# Nanobody mutations against a Bacillota PIN domain

Target, a PIN domain from Bacillota: MTAVIDTCVIIDALQSREPFSADAQKLFLAVSNRQFDGILTAKSITDIFYILRRSLHNDALTKECIHKLFVLFDIADTFAVDCQIALGAQTKDYEDAVMIETAKRIGADCIITRNLKDYTAVGIPVYSPADFLSRLTENE

Starting nanobody, numbered sequentially along the chain: QVQLVESGGALVQPGGSLRLSCAASGFTVGNKNSRWYRQAPGKEREWVAGMVGLLGVISYEDSVKGRFTISRDDARNTVYLQMNSLKPEDTAVYYCNVLKGRDYWGQGTQVTVSS

Predicted complex (target, then binder):
């Protein structure tokens, strides 16, 4: 099972943002145990670097974190065509629309995000971290 | 309530060693980002060492590499800074910081390195 993981979920885990961090961190454990294939977009990698650098205040530490993300997750390219198609999307947030288009183009099975309300009728299954985790335990 | 309490600061001779402790209460330090900062009189606070707990990555300011070690004891819910080969320029108030969505600071512990 392949899942594209929204940037905010990764940040929730890395910055221990309550109440979301516990389930987000369980996704890191599940990926590290090879229970599913977690995918981050190249766009998300740049966003994660920017957000982490502001809080860690150290470039080397931030780059090492990015290196670990490349080890744990598959990184999907963000194409110009994803951005172009996203201009016509009904999704309120343009960056979310870009991620949705990348997920669809690469044939991912689902998207993981905590903002389920913003993802109605997007043409790909969308789960919260909690919902996704419970689906993994059902498939033992 | 979240609290961080530093301890272990002391007066020590050059070349000496100290271990600073940052005891956390109200949350677990485990997967959280823990950092040590220091501030000398009349200077800006500077970053000393950092740990990204979830990913297990650690980094140090260049002037302390090889002399200082950040670590964590999950059973005691405590972050440590082991300081070896101390120099007069290490004299400062040392602050623990843990990121739990936002930054949480201890009140600091004084380290003085002089003969």
């Amino acid at each position: 099972m392949t899942a594209v993981i929204d940037t905010c979920v990764i940040i929730d885990a890395l910055q221990s943002r309550e109440p979301f961090s516990a389930d987000a961190q369980k996704l890191f454990l599940a990926v590290s145990n090879r229970q599913f294939d977690g995918i981050l977009t190249a766009k998300s990698i740049t966003d994660i670097f920017y957000i982490l650098r502001r809080s860690l205040h150290n470039d080397a530490l931030t780059k090492e974190c990015i290196h670990k993300l490349f080890v744990l997750f598959d990184i999907a390219d963000t194409f110009a065509v994803d951005c172009q198609i996203a201009l016509g999307a009904q999704t309120k947030d343009y960056e979310d629309a870009v991620m949705i288009e990348t997920a669809k183009r690469i044939g991912a099975d689902c998207i993981i995000t905590r903002n389920l309300k913003d993802y109605t009728a997007v043409g790909i299954p969308v789960y919260s971290p909690a919902d996704f985790l419970s689906r993994l335990t059902e498939n033992e | 309530q979240v609290q961080l309490v530093e301890s272990g600061g002391a007066l020590v001779q050059p070349g000496g060693s100290l271990r600073l402790s940052c005891a956390a209460s109200g949350f677990t330090v485990g997967n959280k980002n823990s950092r040590w900062y220091r501030q000398a009189p009349g200077k800006e606070r500077e970053w000393v060492a950092g740990m990204v707990g979830l990913l297990g990555v650690i980094s140090y300011e260049d002037s302390v590499k090889g002399r200082f070690t950040i670590s964590r004891d999950d059973a005691r819910n405590t972050v440590y800074l082991q300081m070896n080969s101390l120099k007069p320029e290490d004299t400062a108030v040392y602050y623990c910081n843990v990121l739990k969505g936002r930054d949480y600071w201890g009140q600091g512990t004084q380290v003085t390195v002089s003969s």

Every structure and binding outcome here is a computed prediction, and none comes from measurement.

## Trial 1: p.Val52Gln/p.Leu55Tyr/p.Gly101Ser

The predicted affinity for p.Val52Gln/p.Leu55Tyr/p.Gly101Ser shows a steep decline from the reference, the best design so far, which here is the starting nanobody. In the reference's CDR2, Val52 rests against target Leu56, Leu61 and Cys65, and Leu55 against target Leu14, Phe28, Cys65 and Lys68. In CDR3, Gly101 forms backbone-to-backbone hydrogen bonds with target Gln15 and Ser16.

The variant has no reliable bound pose and is discarded. Added polarity or bulk may disturb the largely hydrophobic contacts, but the three effects cannot be separated.

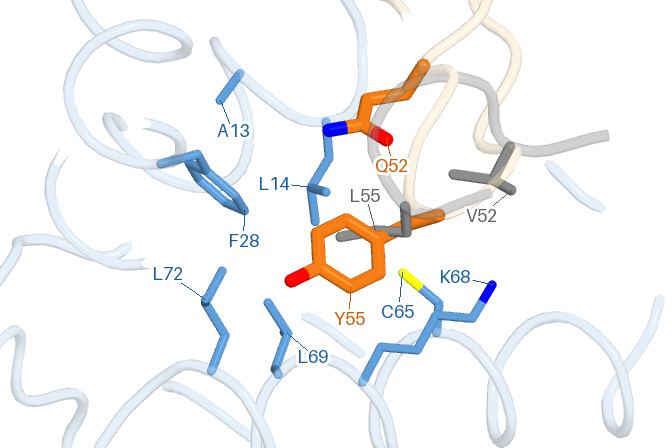
Mutations p.Val52Gln/p.Leu55Tyr near target Leu14, Phe28, Cys65 and Lys68, with old side chains gray, new ones orange and target residues blue. Dashes in these pictures mark polar contacts in a single prediction; the text follows the consensus of the predictions, so the two can differ.

## Trial 2: p.Leu55Ser

Compared with the reference, p.Leu55Ser is predicted to reduce affinity sharply. Serine is short and polar, so it probably cannot cover the surface around target Leu14 and Phe28 as leucine does. This single mutation leaves the complex without a dependable pose, and binder Leu55 stays.

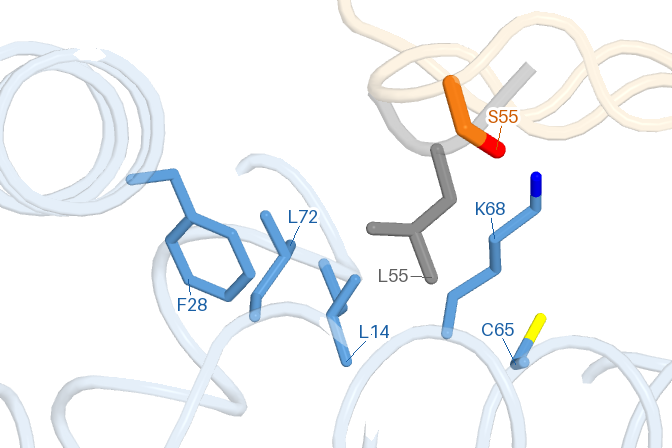
Mutation p.Leu55Ser, laid onto the reference pose, near target Leu14, Phe28, Cys65 and Lys68.

## Trial 3: p.Ser59Tyr

The p.Ser59Tyr change seems to do essentially nothing to predicted binding. Ser59, in the binder's CDR2, touches target Leu61, while the larger tyrosine also reaches target Asn58 and Ala60. However, framework Tyr37 loses its hydrogen bond to target His57, which may offset the added packing. The reference is unchanged.

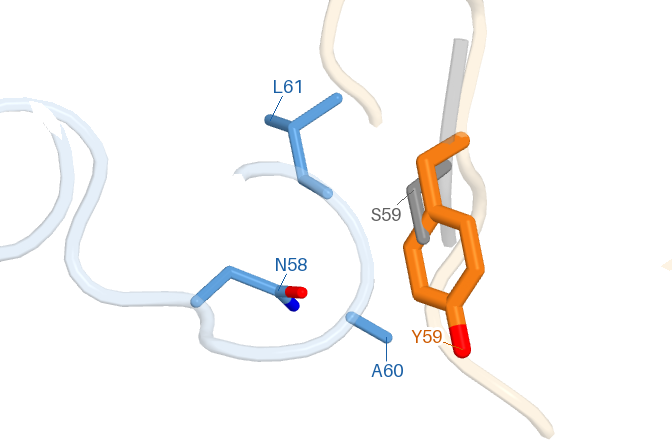
Mutation p.Ser59Tyr beside target Asn58, Ala60 and Leu61.

## Trial 4: p.Leu55Val

In the prediction, p.Leu55Val leaves the nanobody a weaker binder. Valine still meets target Phe28 and Lys68 but gives up target Leu14 and Cys65. The penalty is milder than with serine, suggesting that hydrophobic character preserves part of the interaction, while leucine's extra carbon supplies the reach to complete it. Leucine is retained.

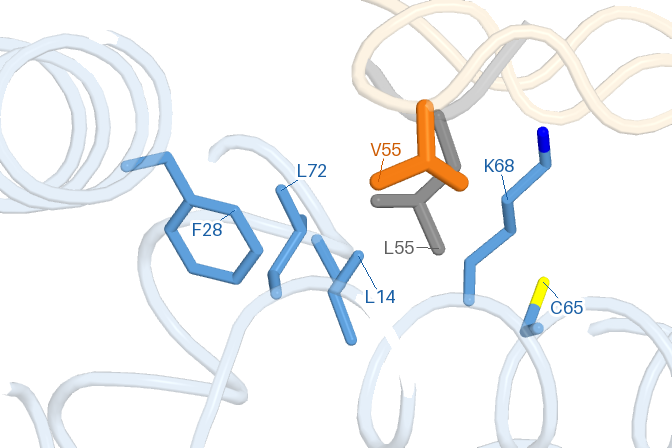
Mutation p.Leu55Val among target Leu14, Phe28, Cys65 and Lys68.

## Trial 5: p.Gly101Asp

According to the model, p.Gly101Asp likely disfavors complex formation. Glycine lets the CDR3 backbone approach target Gln15 and Ser16 closely and permits conformations that other residues adopt poorly. Any side chain here might hinder that pairing, although the variant's pose is too uncertain to show how. The reference keeps Gly101.

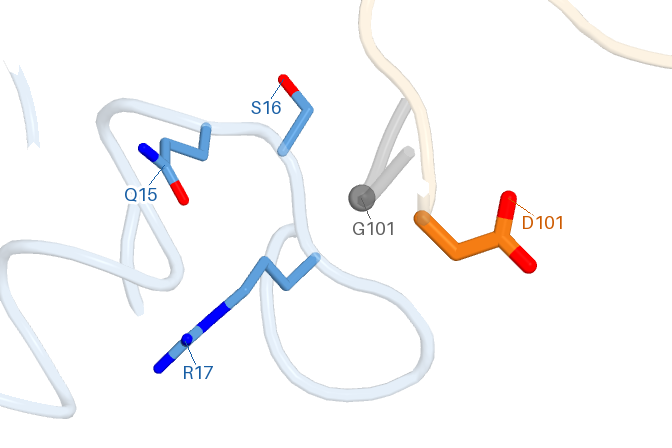
Mutation p.Gly101Asp next to target Gln15, Ser16 and Arg17.

## Trial 6: p.Lys32Leu/p.Arg35Asn/p.Leu55Val

Against the reference, p.Lys32Leu/p.Arg35Asn/p.Leu55Val is predicted to be weaker. In CDR1, Lys32 lies against target Ser16, which leucine only grazes. Binder Arg35 hydrogen-bonds to the backbone of target Ser55, whereas the shorter asparagine merely brushes target Leu56 and Leu61. Binder Val55 keeps target Leu14 this time but again misses Cys65, and the bond from binder Tyr37 to target His57 disappears.

Binder Asn33 gains packing with target Leu56, and binder Lys100 gains a salt bridge with target Glu18, apparently without compensating. Because p.Leu55Val is unfavorable alone, the CDR1 mutations cannot be judged individually. None is kept.

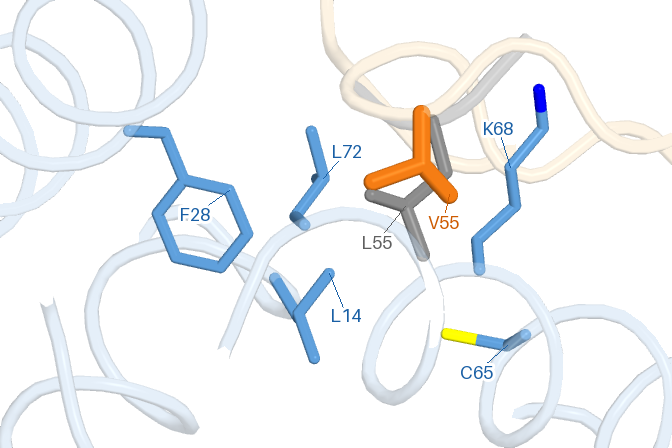
Mutation p.Leu55Val in the triple variant, near target Leu14, Phe28, Cys65 and Lys68.

## Trial 7: p.Leu55Phe

The computed affinity for p.Leu55Phe falls far below that of the reference. No credible pose replaces the arrangement in which leucine sits among target Leu14, Phe28, Cys65 and Lys68. Phenylalanine is hydrophobic, but its rigid ring is larger and flatter. Together with the serine and valine results, this suggests that the site selects for shape as well as hydrophobicity. Binder Leu55 remains.

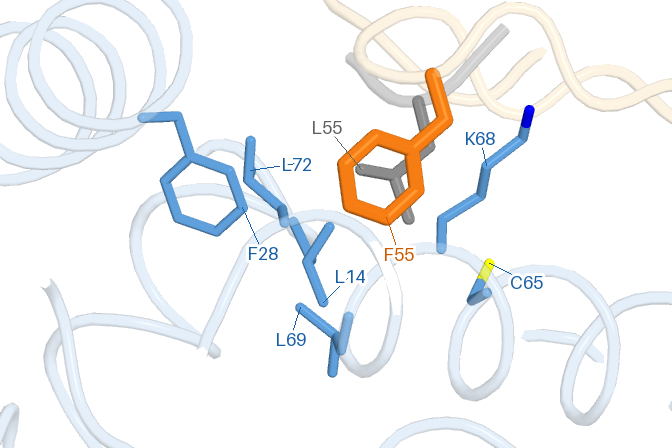
Mutation p.Leu55Phe near target Leu14, Phe28, Cys65, Lys68 and Leu72.

## Trial 8: p.Leu54Phe

Relative to the reference, p.Leu54Phe is predicted to reduce affinity greatly. Leu54, also in CDR2, nestles against target Ala13, Leu14, Gln25 and Phe28, so two adjacent binder leucines share target Leu14 and Phe28. An aromatic ring may be too bulky here as well, though the variant cannot be placed with enough certainty to identify a clash. It is set aside.

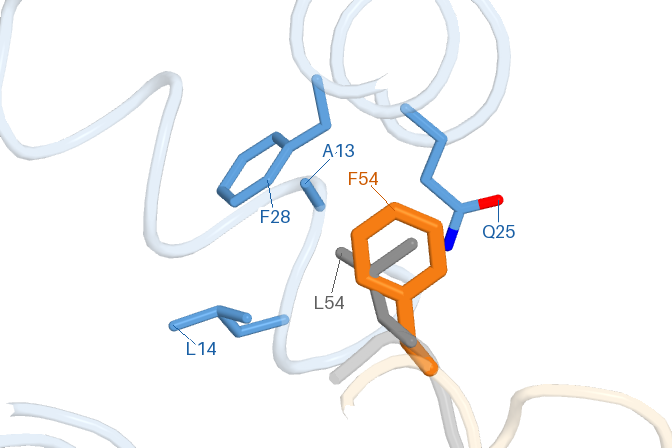
Mutation p.Leu54Phe beside target Ala13, Leu14, Gln25 and Phe28.

## Trial 9: p.Asn33Asp/p.Leu54Arg/p.Leu99Phe

The p.Asn33Asp/p.Leu54Arg/p.Leu99Phe change seems to hurt predicted binding severely. In the reference, CDR1 Asn33 hydrogen-bonds to the backbone of target Leu14, and CDR3 Leu99 leans on target Gln15. Aspartate lacks asparagine's side-chain hydrogen-bond donor, arginine brings a long, charged group to the mostly nonpolar site of binder Leu54, and phenylalanine adds bulk. Any of these could contribute to the loss of a well-defined pose, and none is carried forward.

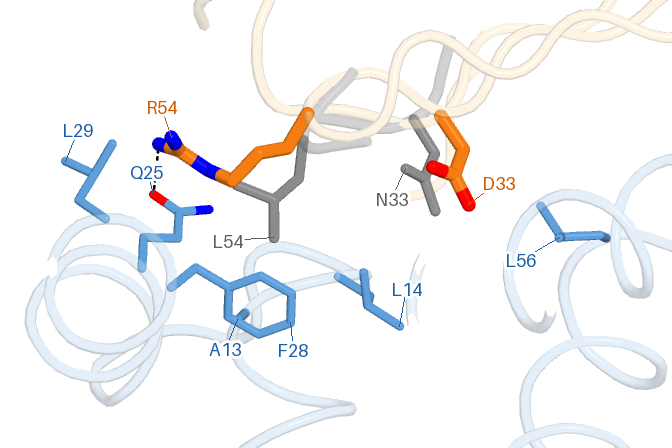
Mutations p.Asn33Asp/p.Leu54Arg near target Ala13, Leu14, Gln25, Phe28 and Leu56.

## Trial 10: p.Leu55Glu/p.Ser59Asn/p.Leu99Asn

As modelled, p.Leu55Glu/p.Ser59Asn/p.Leu99Asn leaves the nanobody a much weaker binder. Its pose is unresolved, so it is unclear whether the asparagines can maintain the contacts with target Leu61 and Gln15. Glutamate could in principle pair with target Lys68, but it also places a charge by target Leu14 and Phe28. That cost would fit the other results at binder position 55, although this trial does not isolate it. The reference stands.

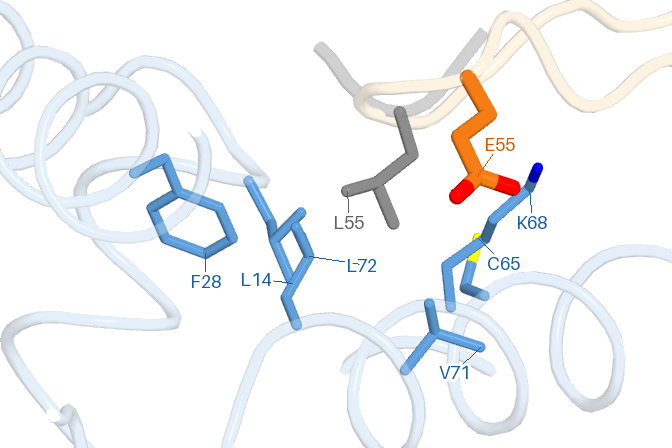
Mutation p.Leu55Glu, laid onto the reference pose, near target Leu14, Phe28, Cys65 and Lys68.

## Trial 11: p.Arg35Ser/p.Leu54Trp/p.Leu99Ser

By prediction, p.Arg35Ser/p.Leu54Trp/p.Leu99Ser likely disfavors complex formation to a large degree. The serines shorten the binder side chains that reach target Ser55 and Gln15, while tryptophan brings an even larger ring to the site where phenylalanine fares poorly. Lost reach and crowding are both plausible, and no trustworthy pose distinguishes them. The variant is dropped.

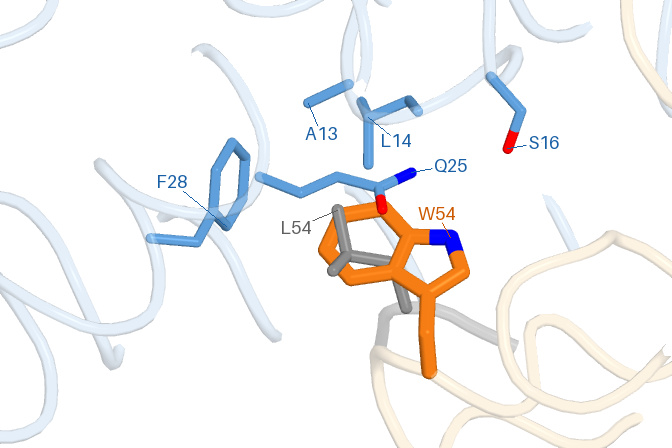
Mutation p.Leu54Trp near target Ala13, Leu14, Gln25 and Phe28.

## Trial 12: p.Leu99Glu

Against the reference, p.Leu99Glu is predicted to be much stronger. Glutamate preserves leucine's packing with target Gln15 and adds a hydrogen bond to target Ser55. Binder Asn33 also comes to rest against target Leu56.

This part of the target offers polar partners, and glutamate probably suits it by combining a short hydrocarbon stem with a hydrogen-bond acceptor at the tip. The earlier asparagine and serine are polar but shorter, and their accompanying mutations prevent a fair comparison. This variant becomes the reference.

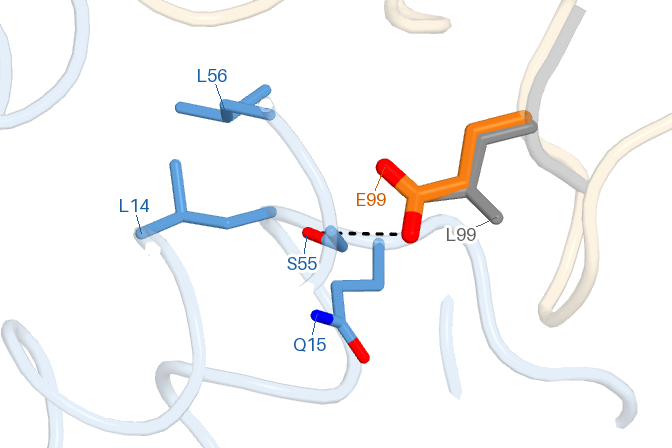
Mutation p.Leu99Glu among target Leu14, Gln15, Ser55 and Leu56.

## Trial 13: p.Thr28Ser/p.Ser59Tyr/p.Lys100Thr

The predicted affinity for p.Thr28Ser/p.Ser59Tyr/p.Lys100Thr improves on the reference. CDR1 position 28 has no persistent target contact with either residue. Binder Tyr59 again spreads across target Asn58, Ala60 and Leu61. In CDR3, Lys100 rests on target Glu18, whereas threonine only skims target Gln15 and Ser16.

Binder Arg35 gains packing with target Leu56, and framework Trp47 with target His57 and Leu61. Unlike in trial 3, binder Tyr37 keeps its hydrogen bond. Broader packing may explain the gain, but tyrosine was neutral alone and cannot take sole credit. All three mutations enter the reference.

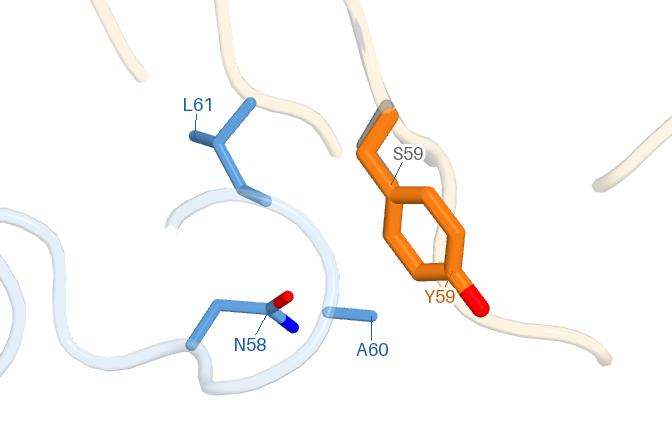
Mutation p.Ser59Tyr in the triple variant, beside target Asn58, Ala60 and Leu61.

## Trial 14: p.Arg35Gln

Compared with the reference, p.Arg35Gln is predicted to enhance affinity. Glutamine retains both the hydrogen bond to the backbone of target Ser55 and the packing with target Leu56, so these interactions do not appear to need a positive charge. Meanwhile, binder Tyr37 and Trp47 lose their contacts with target His57. The contacts therefore do not explain the improvement. Binder Gln35 is carried forward.

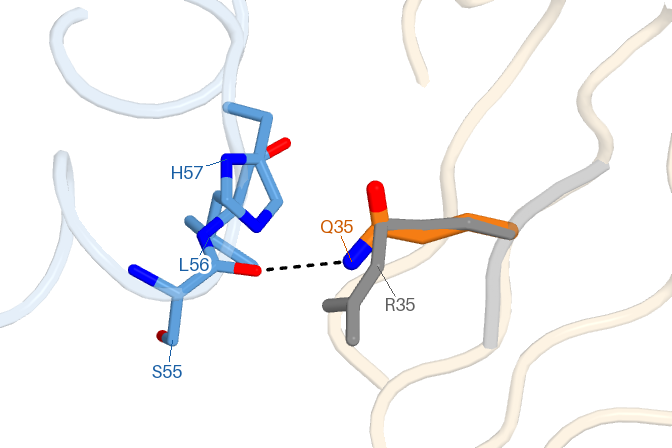
Mutation p.Arg35Gln near target Ser55, Leu56 and His57.

## Trial 15: p.Gly30Lys/p.Gln35Lys/p.Thr100Arg

The p.Gly30Lys/p.Gln35Lys/p.Thr100Arg change seems to help predicted binding. CDR1 position 30 makes no lasting target contact before or after. Binder Lys35 maintains glutamine's interactions with target Ser55 and Leu56. Binder Arg100, like threonine, lightly touches target Gln15 and Ser16, and it also grazes target Glu18.

Binder Tyr37 and Trp47 recover their contacts with target His57, and binder Glu99 adds a hydrogen bond to target Gln15. These indirect gains may account for the result, but no individual mutation is isolated. The variant becomes the reference.

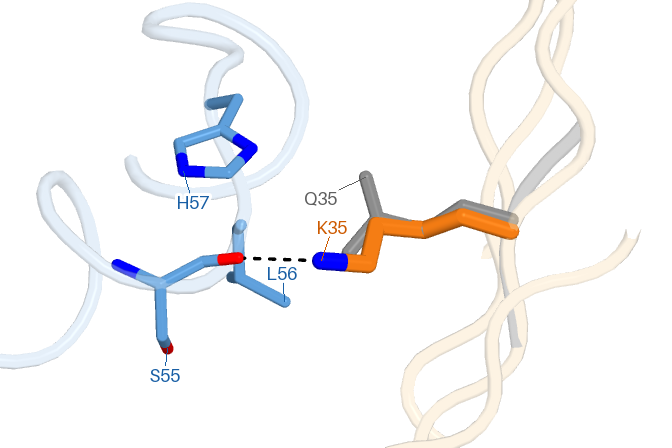
Mutation p.Gln35Lys near target Ser55, Leu56 and His57.

## The resulting design

The best design overall carries p.Thr28Ser/p.Gly30Lys/p.Arg35Lys/p.Ser59Tyr/p.Leu99Glu/p.Lys100Arg. It is predicted to bind far better than the starting nanobody, and its interface is modelled with confidence.

Final sequence: QVQLVESGGALVQPGGSLRLSCAASGFSVKNKNSKWYRQAPGKEREWVAGMVGLLGVIYYEDSVKGRFTISRDDARNTVYLQMNSLKPEDTAVYYCNVERGRDYWGQGTQVTVSS

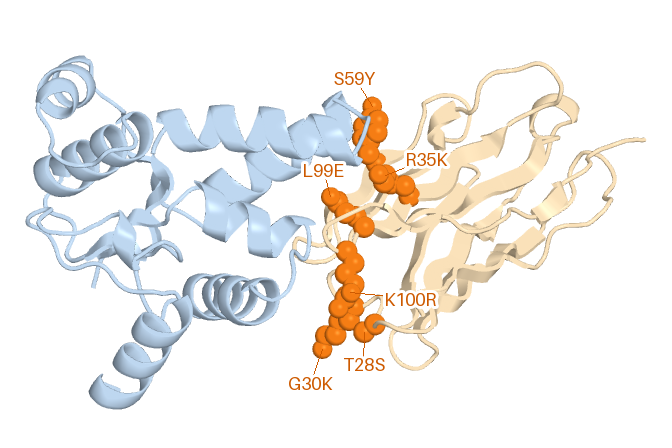
The whole final complex, with the target pale blue, the binder pale orange and side chains that differ from the start as orange spheres.

## What this target asks of a binder

The predictions favor an aliphatic CDR2 against the target's helices. Binder Leu54 and Leu55 cover target Leu14 and Phe28, while binder Val52 and Val57 pack around target Leu61 and Cys65. Tyrosine is accommodated at binder position 59, without a demonstrated benefit of its own.

Around this core, they favor well-placed hydrogen bonds. Binder Glu99, the largest isolated gain, engages target Gln15 and Ser55. Binder position 35 suits a long donor, such as glutamine or lysine, that reaches the backbone of target Ser55. Binder Asn33 and Gly101 secure the backbone from target Leu14 to Ser16, while framework Tyr37 and Trp47 engage the region around target His57.

The predictions argue against aromatic rings at binder positions 54 and 55, shorter side chains at 55, and aspartate in place of Gly101. Charged replacements for the two leucines also look risky, although they appear only in combination with other mutations.